User: The target is the ribosome maturation factor RimP from a Marinimicrobia bacterium: MDTIKNIIENFVPEDITIIEYNDFSNSGRFKIVIDGENNVDLNTTSSIAKNIKKSKLVNEMFPDGVQLEITSPGIDSKLIFPFQYKKNINRMLKIATYKSEKSFNAKLVSATDTSIKIKFDNGNSTKLDYKEIDSANVIIKI

The starting design is a 74-residue minibinder: SDLEEELEKILKKKGMKLEIESESGDDDDDDDPRGTIEIYSSKKDDGKPYLLEYDFKKKNVDKVLKSFIKRFKQ

Predicted structure:
């Protein structure tokens, strides 16, 4: 069914993915985190916001106005989609798997649509399927 | 205004810019003129663009500015 989220999704380019969406209980405030294969810049966020604000349907639903927050993930944000891993090859990651409560650090060597290859400090490498990964974050060094 | 200057000062410390535009009351179809606040990252860092865009009724501008001052002061 057409929700306000569906309307907003129509204004997001096909090469951009909504990573996080919060409508704050229909308060007229929306926080939208977007990411894509190419880095999202301010011009892209501005274009999306302008298109949403021009929508007659959005203006009718929120006649007192809306608050739009549009941003991209921080460098240390959780990696979710394969394209996000692919953008961060050669970065150190902090990884937690569903099979272990302890996280570990490893270098991201490669990423496919289904899995990543990581390398530990001792030089050993292993493959992880995305389904095994609970969380992975880029580590900001020093 | 004093509130606008205060908000700009706070945002500048966070690497952000403030733009405020107001609709003219001269439009023949508008009996409640509106304004727009944009708060956005001033950094040329591609890693985290930030945009906040908020439409408001012009009569509420002081209330809106006070709200953003409180929100961004910390």

Where does it sit?

Expert: Its third strand pairs with the target's strand running from Q67 to T71, beside a target helix carrying L42, T45, S46 and K53. All structures and outcomes here are predictions, with no measured affinities behind them.

User: Imagine the first round changes G to Y at position 47 and L to D at position 52. How does affinity compare?

Expert: Predicted affinity is far lower, so the starting design stays. Binder G47 has a backbone hydrogen bond to target S72, and binder L52 rests against target Q67 and E69. The variant has no reliable pose. Aspartate may repel E69, but either substitution could be responsible.

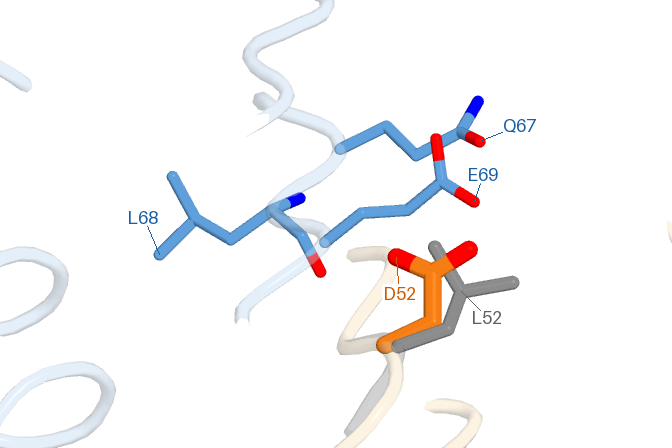
L to D at position 52, overlaid on the earlier pose near target Q67 and E69, with the old side chain gray, the new orange and the target blue. Throughout, dashed lines are the polar contacts of just the one model drawn; some don't hold up in repeat predictions, and the text doesn't count them.

User: What's the verdict on Y to Q at position 54?

Expert: Favorable: predicted binding is stronger, making this the best design so far. Tyrosine only leans on target Q67, while glutamine also hydrogen-bonds to it. Pairing the amides plausibly helps, though contacts shift elsewhere too.

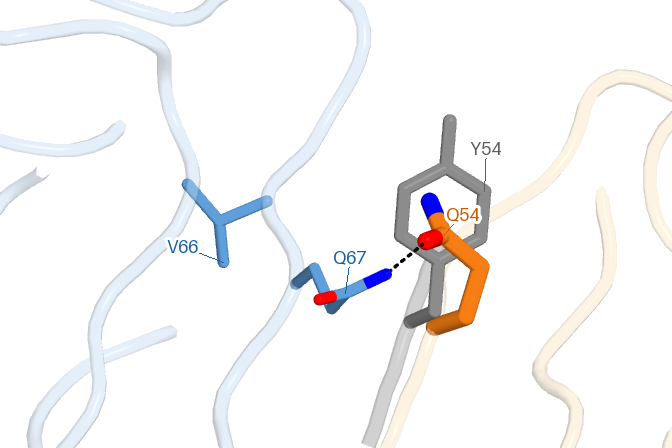
Y to Q at position 54, near target V66 and Q67.

User: Can L to F at position 51 out-bind that design?

Expert: No, it is predicted to tie and is dropped. Leucine touches target T45; phenylalanine also reaches L42, S46 and A49. Both keep the backbone bond to target I70. The ring fits, but the extra contact brings no evident gain.

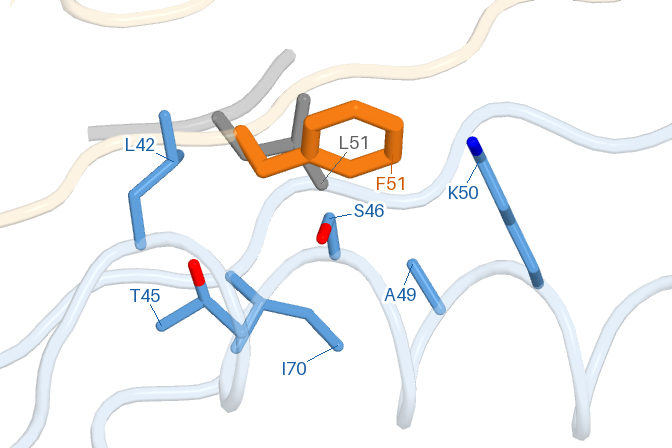
L to F at position 51, facing target L42, T45, S46 and A49.

User: Suppose we change K to R at position 48 and P to V at position 49?

Expert: Predicted affinity is higher, and both carry forward. Lysine lies against target S72 and P73, whereas arginine reaches G74 and forms a salt bridge with D76. Valine gives up proline's contacts with target V40 and T45, but touches L42 and bonds to S72 through its backbone. Unlike proline, it has a backbone NH to offer, which may help, although the credit cannot be divided.

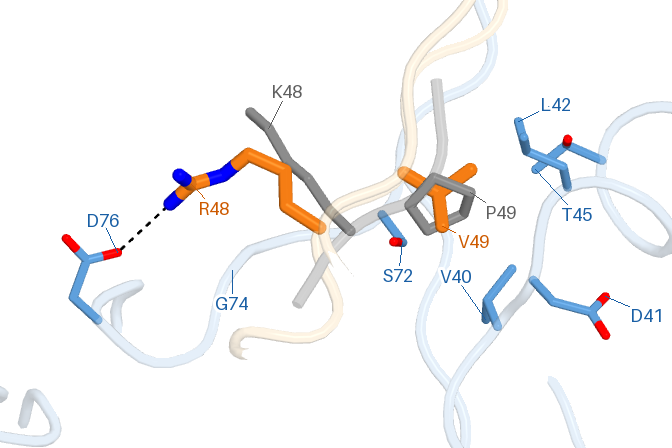
K to R at position 48 and P to V at position 49, near target L42, S72, G74 and D76.

User: What's the verdict on Y to I at position 50 with R to S at position 71?

Expert: Very unfavorable: modelled binding is much weaker, and both are discarded. Binder Y50 hydrogen-bonds to target E69, and binder R71 forms a salt bridge with it. Isoleucine touches only target T71, and serine makes no lasting contact. Leaving that carboxylate without these partners is a likely cost.

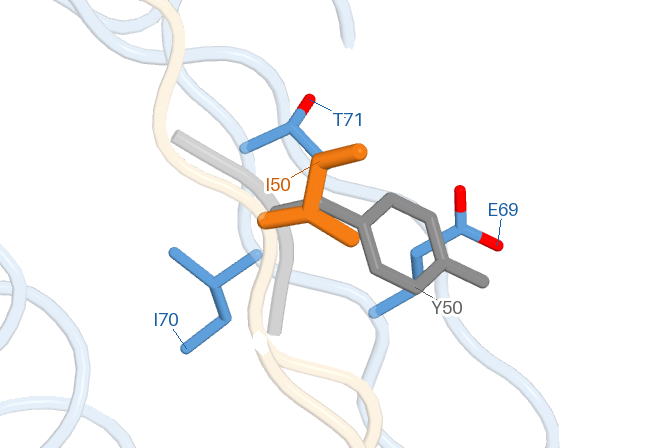
Y to I at position 50, beside target E69 and T71.

User: Can L to Y at position 52 with D to L at position 55 beat the best design so far?

Expert: No, the prediction falls far short. Tyrosine keeps contact with target E69 but loses Q67. Leucine preserves the backbone pairing with target V66, but loses aspartate's salt bridge to K53 and its additional hydrogen bond to V66. Those polar losses may matter, though neither substitution is isolated.

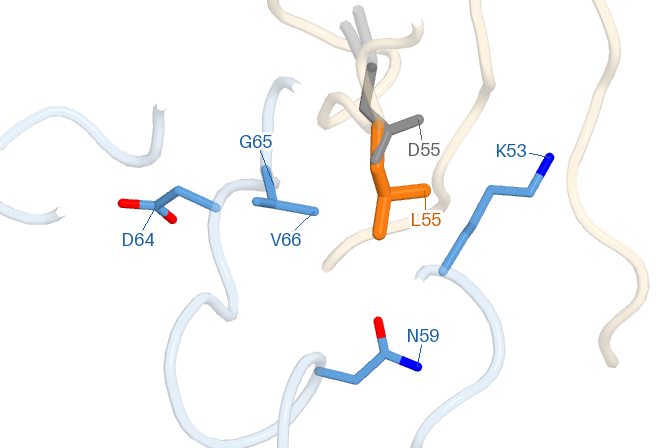
D to L at position 55, near target K53, G65 and V66.

User: Imagine L to Y at position 51 and L to I at position 52. How does that compare?

Expert: Affinity is predicted to be lower, so neither stays. Tyrosine reaches the same target helix residues as the tolerated phenylalanine, and isoleucine still touches target Q67 and E69. The added hydroxyl or the branching may fit poorly, and binder R48 loses its bridge to target D76, but the cause is unclear.

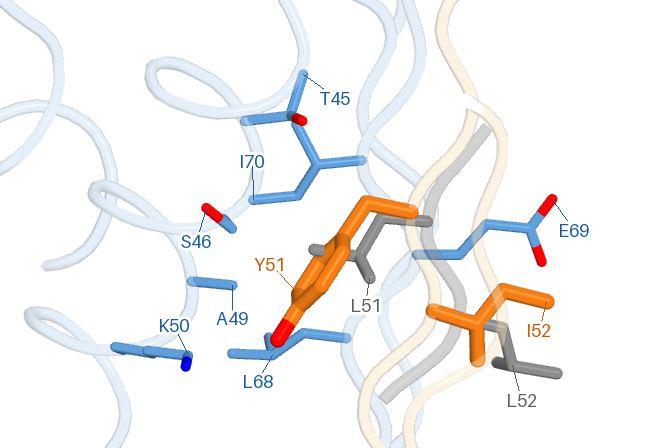
L to Y at position 51 and L to I at position 52, near target T45, S46 and E69.

User: What's the verdict on E to S at position 38, S to D at position 42 and L to F at position 51?

Expert: Indifferent: predicted binding hardly changes, and none is kept. Binder position 38 has no stable contact either way, aspartate only grazes target L42 where serine rests against it, and phenylalanine again spreads over the target helix without benefit.

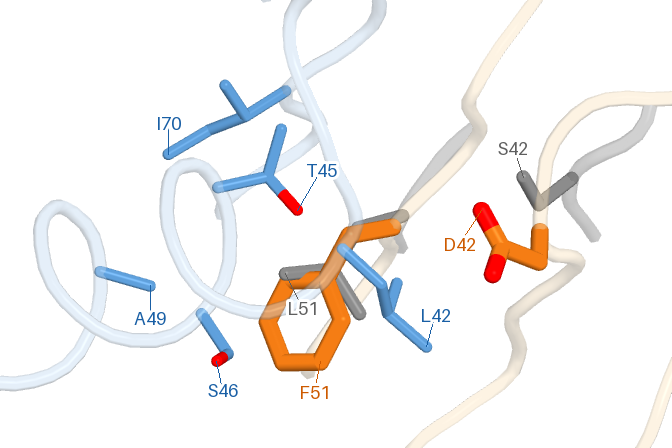
S to D at position 42 and L to F at position 51, near target L42, T45 and S46.

User: Can S to D at position 42 alone out-bind the best design so far?

Expert: No, the prediction is a tie, so serine stays. Both side chains touch target L42, suggesting that this loop position tolerates either small polar residue.

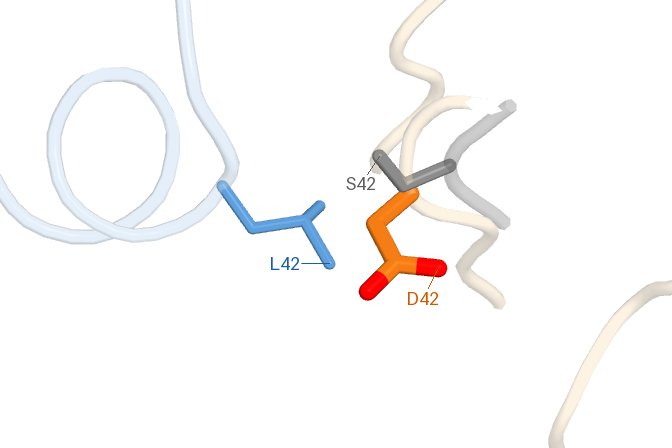
S to D at position 42, beside target L42.

User: Picture P to K at position 33, Y to F at position 40 and K to L at position 44. What happens to affinity?

Expert: It is predicted to rise, and this becomes the best design so far. Binder positions 33 and 44 make no steady target contact before or after. Phenylalanine, like tyrosine, lies against target L42, and shedding the hydroxyl may suit that nonpolar neighbor. Binder R48 also gains contact with target S72 and P73 while losing the D76 bridge. No single substitution can be credited.

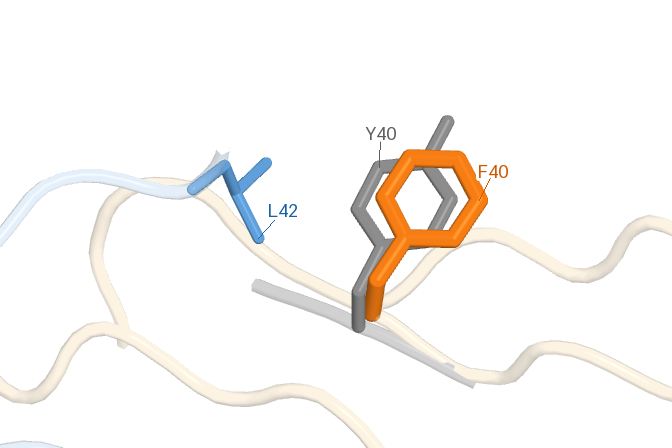
Y to F at position 40, beside target L42.

User: What's the verdict on S to L at position 42 with L to S at position 52?

Expert: Strongly unfavorable in the prediction, so both go. The original residues touch target L42 and the Q67 and E69 pair respectively, but the variant cannot be placed with confidence. As in the first round, a short polar residue replaces binder L52, which suggests, without proving, that its nonpolar bulk matters.

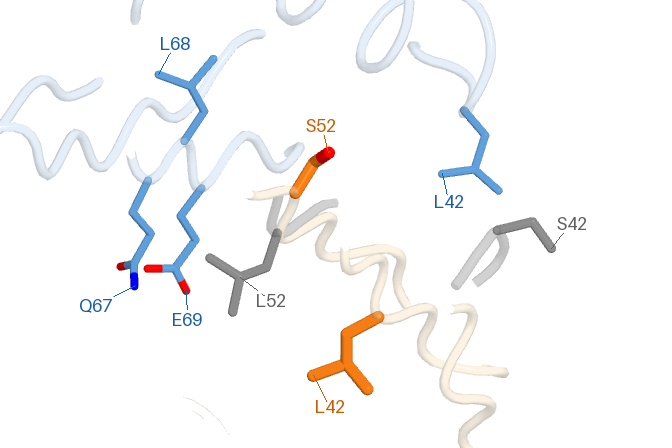
S to L at position 42 and L to S at position 52, overlaid on the earlier pose near target L42, Q67 and E69.

User: Can V to F at position 49 with R to Q at position 71 do better?

Expert: No, it falls short in the prediction. Phenylalanine trades valine's contacts with target D41 and L42 for a broader patch including I34, V40 and I70. Glutamine loses arginine's salt bridge to target E69. That loss may outweigh relief from the like charge of nearby target R29, or the ring may fit poorly.

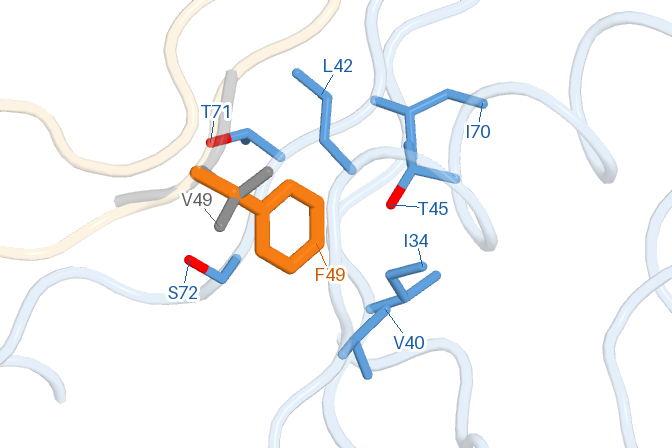
V to F at position 49, among target I34, V40, T45 and I70.

User: Imagine R to F at position 34, D to T at position 46 and D to L at position 55. How does affinity compare?

Expert: Computed affinity is far lower, the pose shifts, and all are dropped. Phenylalanine still touches target D64 but loses arginine's hydrogen bond to the P63 backbone. Threonine keeps the backbone bond to target I75. Leucine again forfeits the bridge to target K53, adding to the suspicion that binder D55 matters.

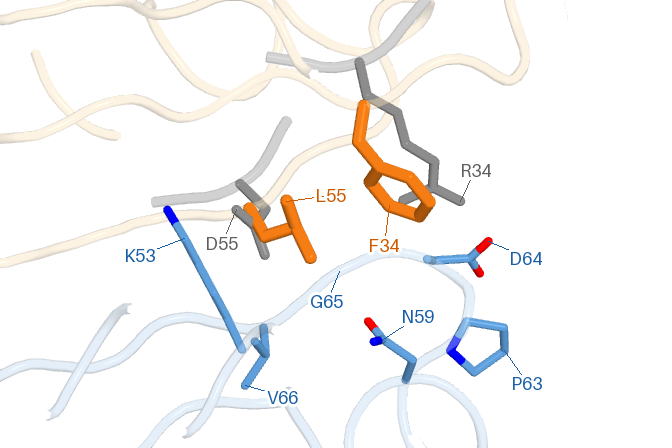
R to F at position 34 and D to L at position 55, near target K53, P63 and D64.

User: What's the verdict on V to H at position 49?

Expert: Very unfavorable: predicted binding is much weaker, so valine stays. Histidine retains the backbone bonds to target S72 but touches V40 in place of L42. A larger, polar ring seems to suit this spot less than a compact nonpolar group.

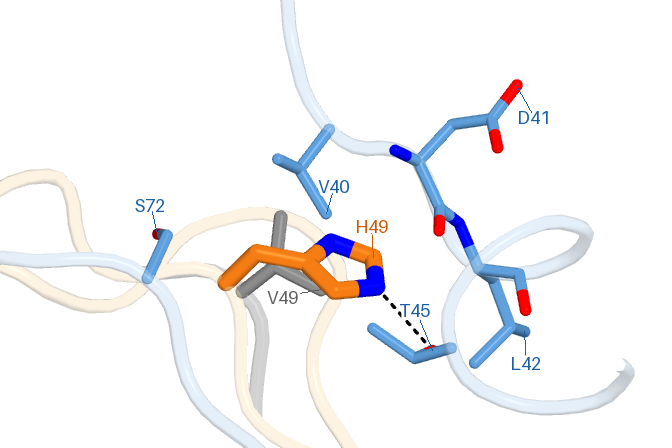
V to H at position 49, near target V40, D41, L42 and S72.

User: Can R to H at position 48 out-bind the best design so far?

Expert: No, it is predicted to bind more weakly. Arginine stretches along target S72, P73 and G74, while histidine only hydrogen-bonds to the S72 backbone. It probably lacks the reach to cover that loop.

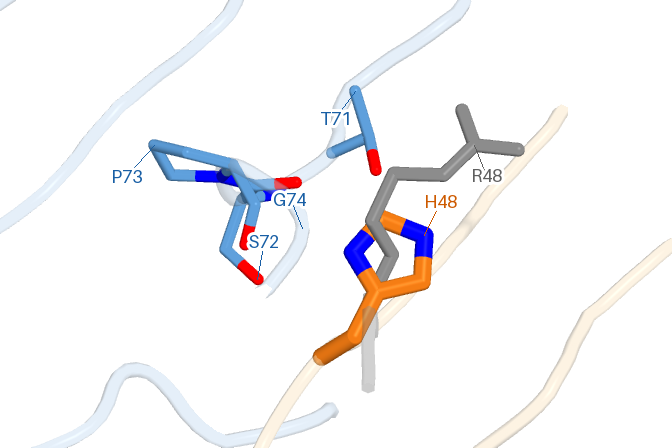
R to H at position 48, beside target S72, P73 and G74.

User: Suppose the only difference is L to M at position 52?

Expert: Expected affinity is comparable, so leucine remains. Methionine touches the same target residues, Q67 and E69, and its similar size and nonpolar character presumably let it stand in.

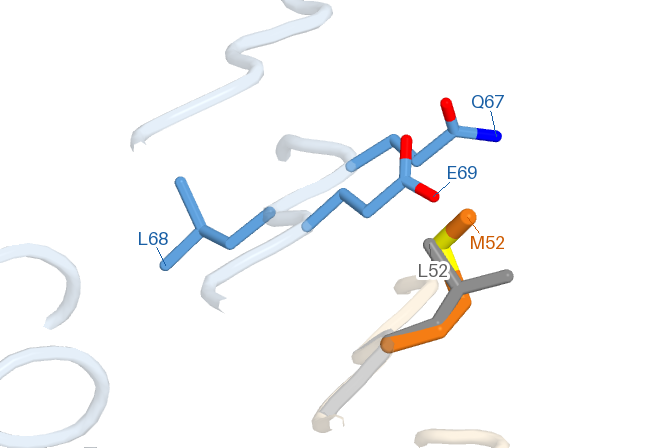
L to M at position 52, against target Q67 and E69.

User: What's the verdict on G to H at position 47 with K to E at position 57?

Expert: Unfavorable: modelled binding weakens, and neither is kept. Glycine only brushes the target loop, while histidine touches target N39 and bonds through its backbone to S72. Glutamate replaces lysine's salt bridge to target D64 with a pairing of like charges, a plausible but unisolated cause.

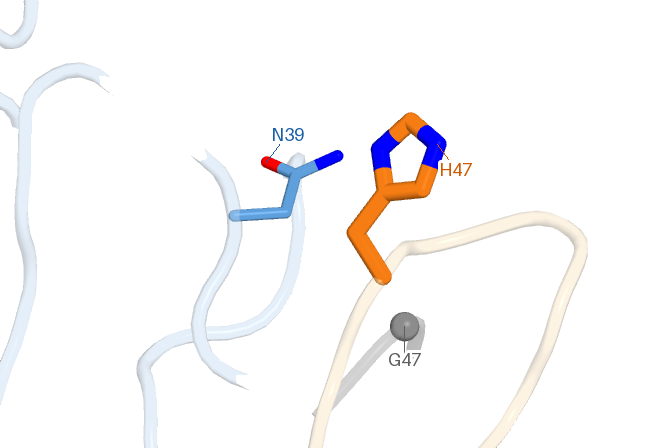
G to H at position 47 near target N39, with the old binder overlaid on the new pose.

User: Can R to P at position 34, L to N at position 52 and K to R at position 57 come out ahead?

Expert: No, the prediction falls far short, with no dependable pose. In the best design so far, binder R34 and K57 engage target D64, and binder L52 covers target Q67 and E69. Arginine preserves the charge at 57, but proline could disrupt the binder's second strand, and asparagine again makes 52 short and polar.

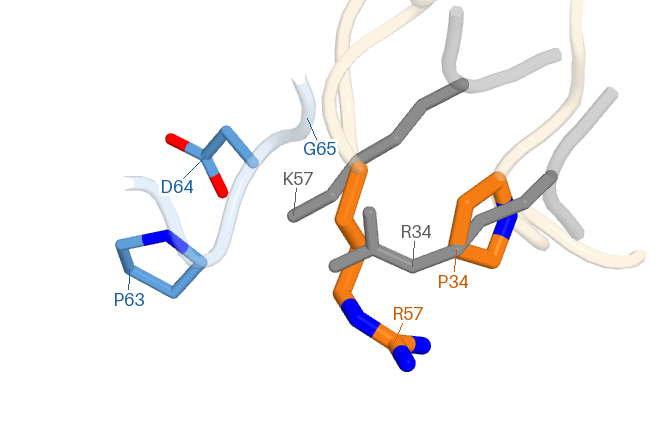
R to P at position 34 and K to R at position 57, overlaid on the earlier pose near target P63, D64 and G65.

User: Which design is best overall?

Expert: The one from round ten, carrying K33, F40, L44, R48, V49 and Q54. It has a confidently modelled interface and is predicted to bind far better than the start: SDLEEELEKILKKKGMKLEIESESGDDDDDDDKRGTIEIFSSKLDDGRVYLLEQDFKKKNVDKVLKSFIKRFKQ

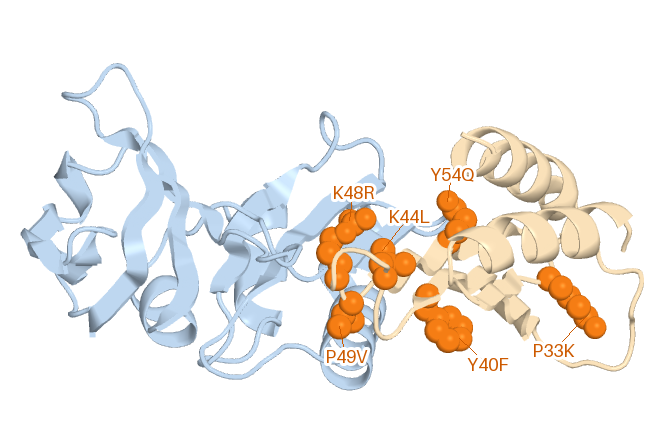
The final complex, with the target pale blue, the binder pale orange and side chains that differ from the start as orange spheres.

User: What does this target want from a binder?

Expert: The predictions favor backbone pairing from binder positions 49, 51, 53 and 55 to target S72, I70, L68 and V66. Along that stretch, the clearest preferences are a long arginine over histidine at binder position 48, compact valine over histidine at 49, and glutamine over tyrosine at 54, facing target Q67. Leucine or phenylalanine serves at binder position 51, and leucine or methionine at 52.

Combined substitutions suggest, less firmly, keeping binder F40 against target L42, binder Y50 and R71 on target E69, binder D55 by target K53, and binder R34 and K57 near target D64. The predictions discourage short polar residues at 52, breaking those polar pairings, and adding bulk merely to touch more of the target.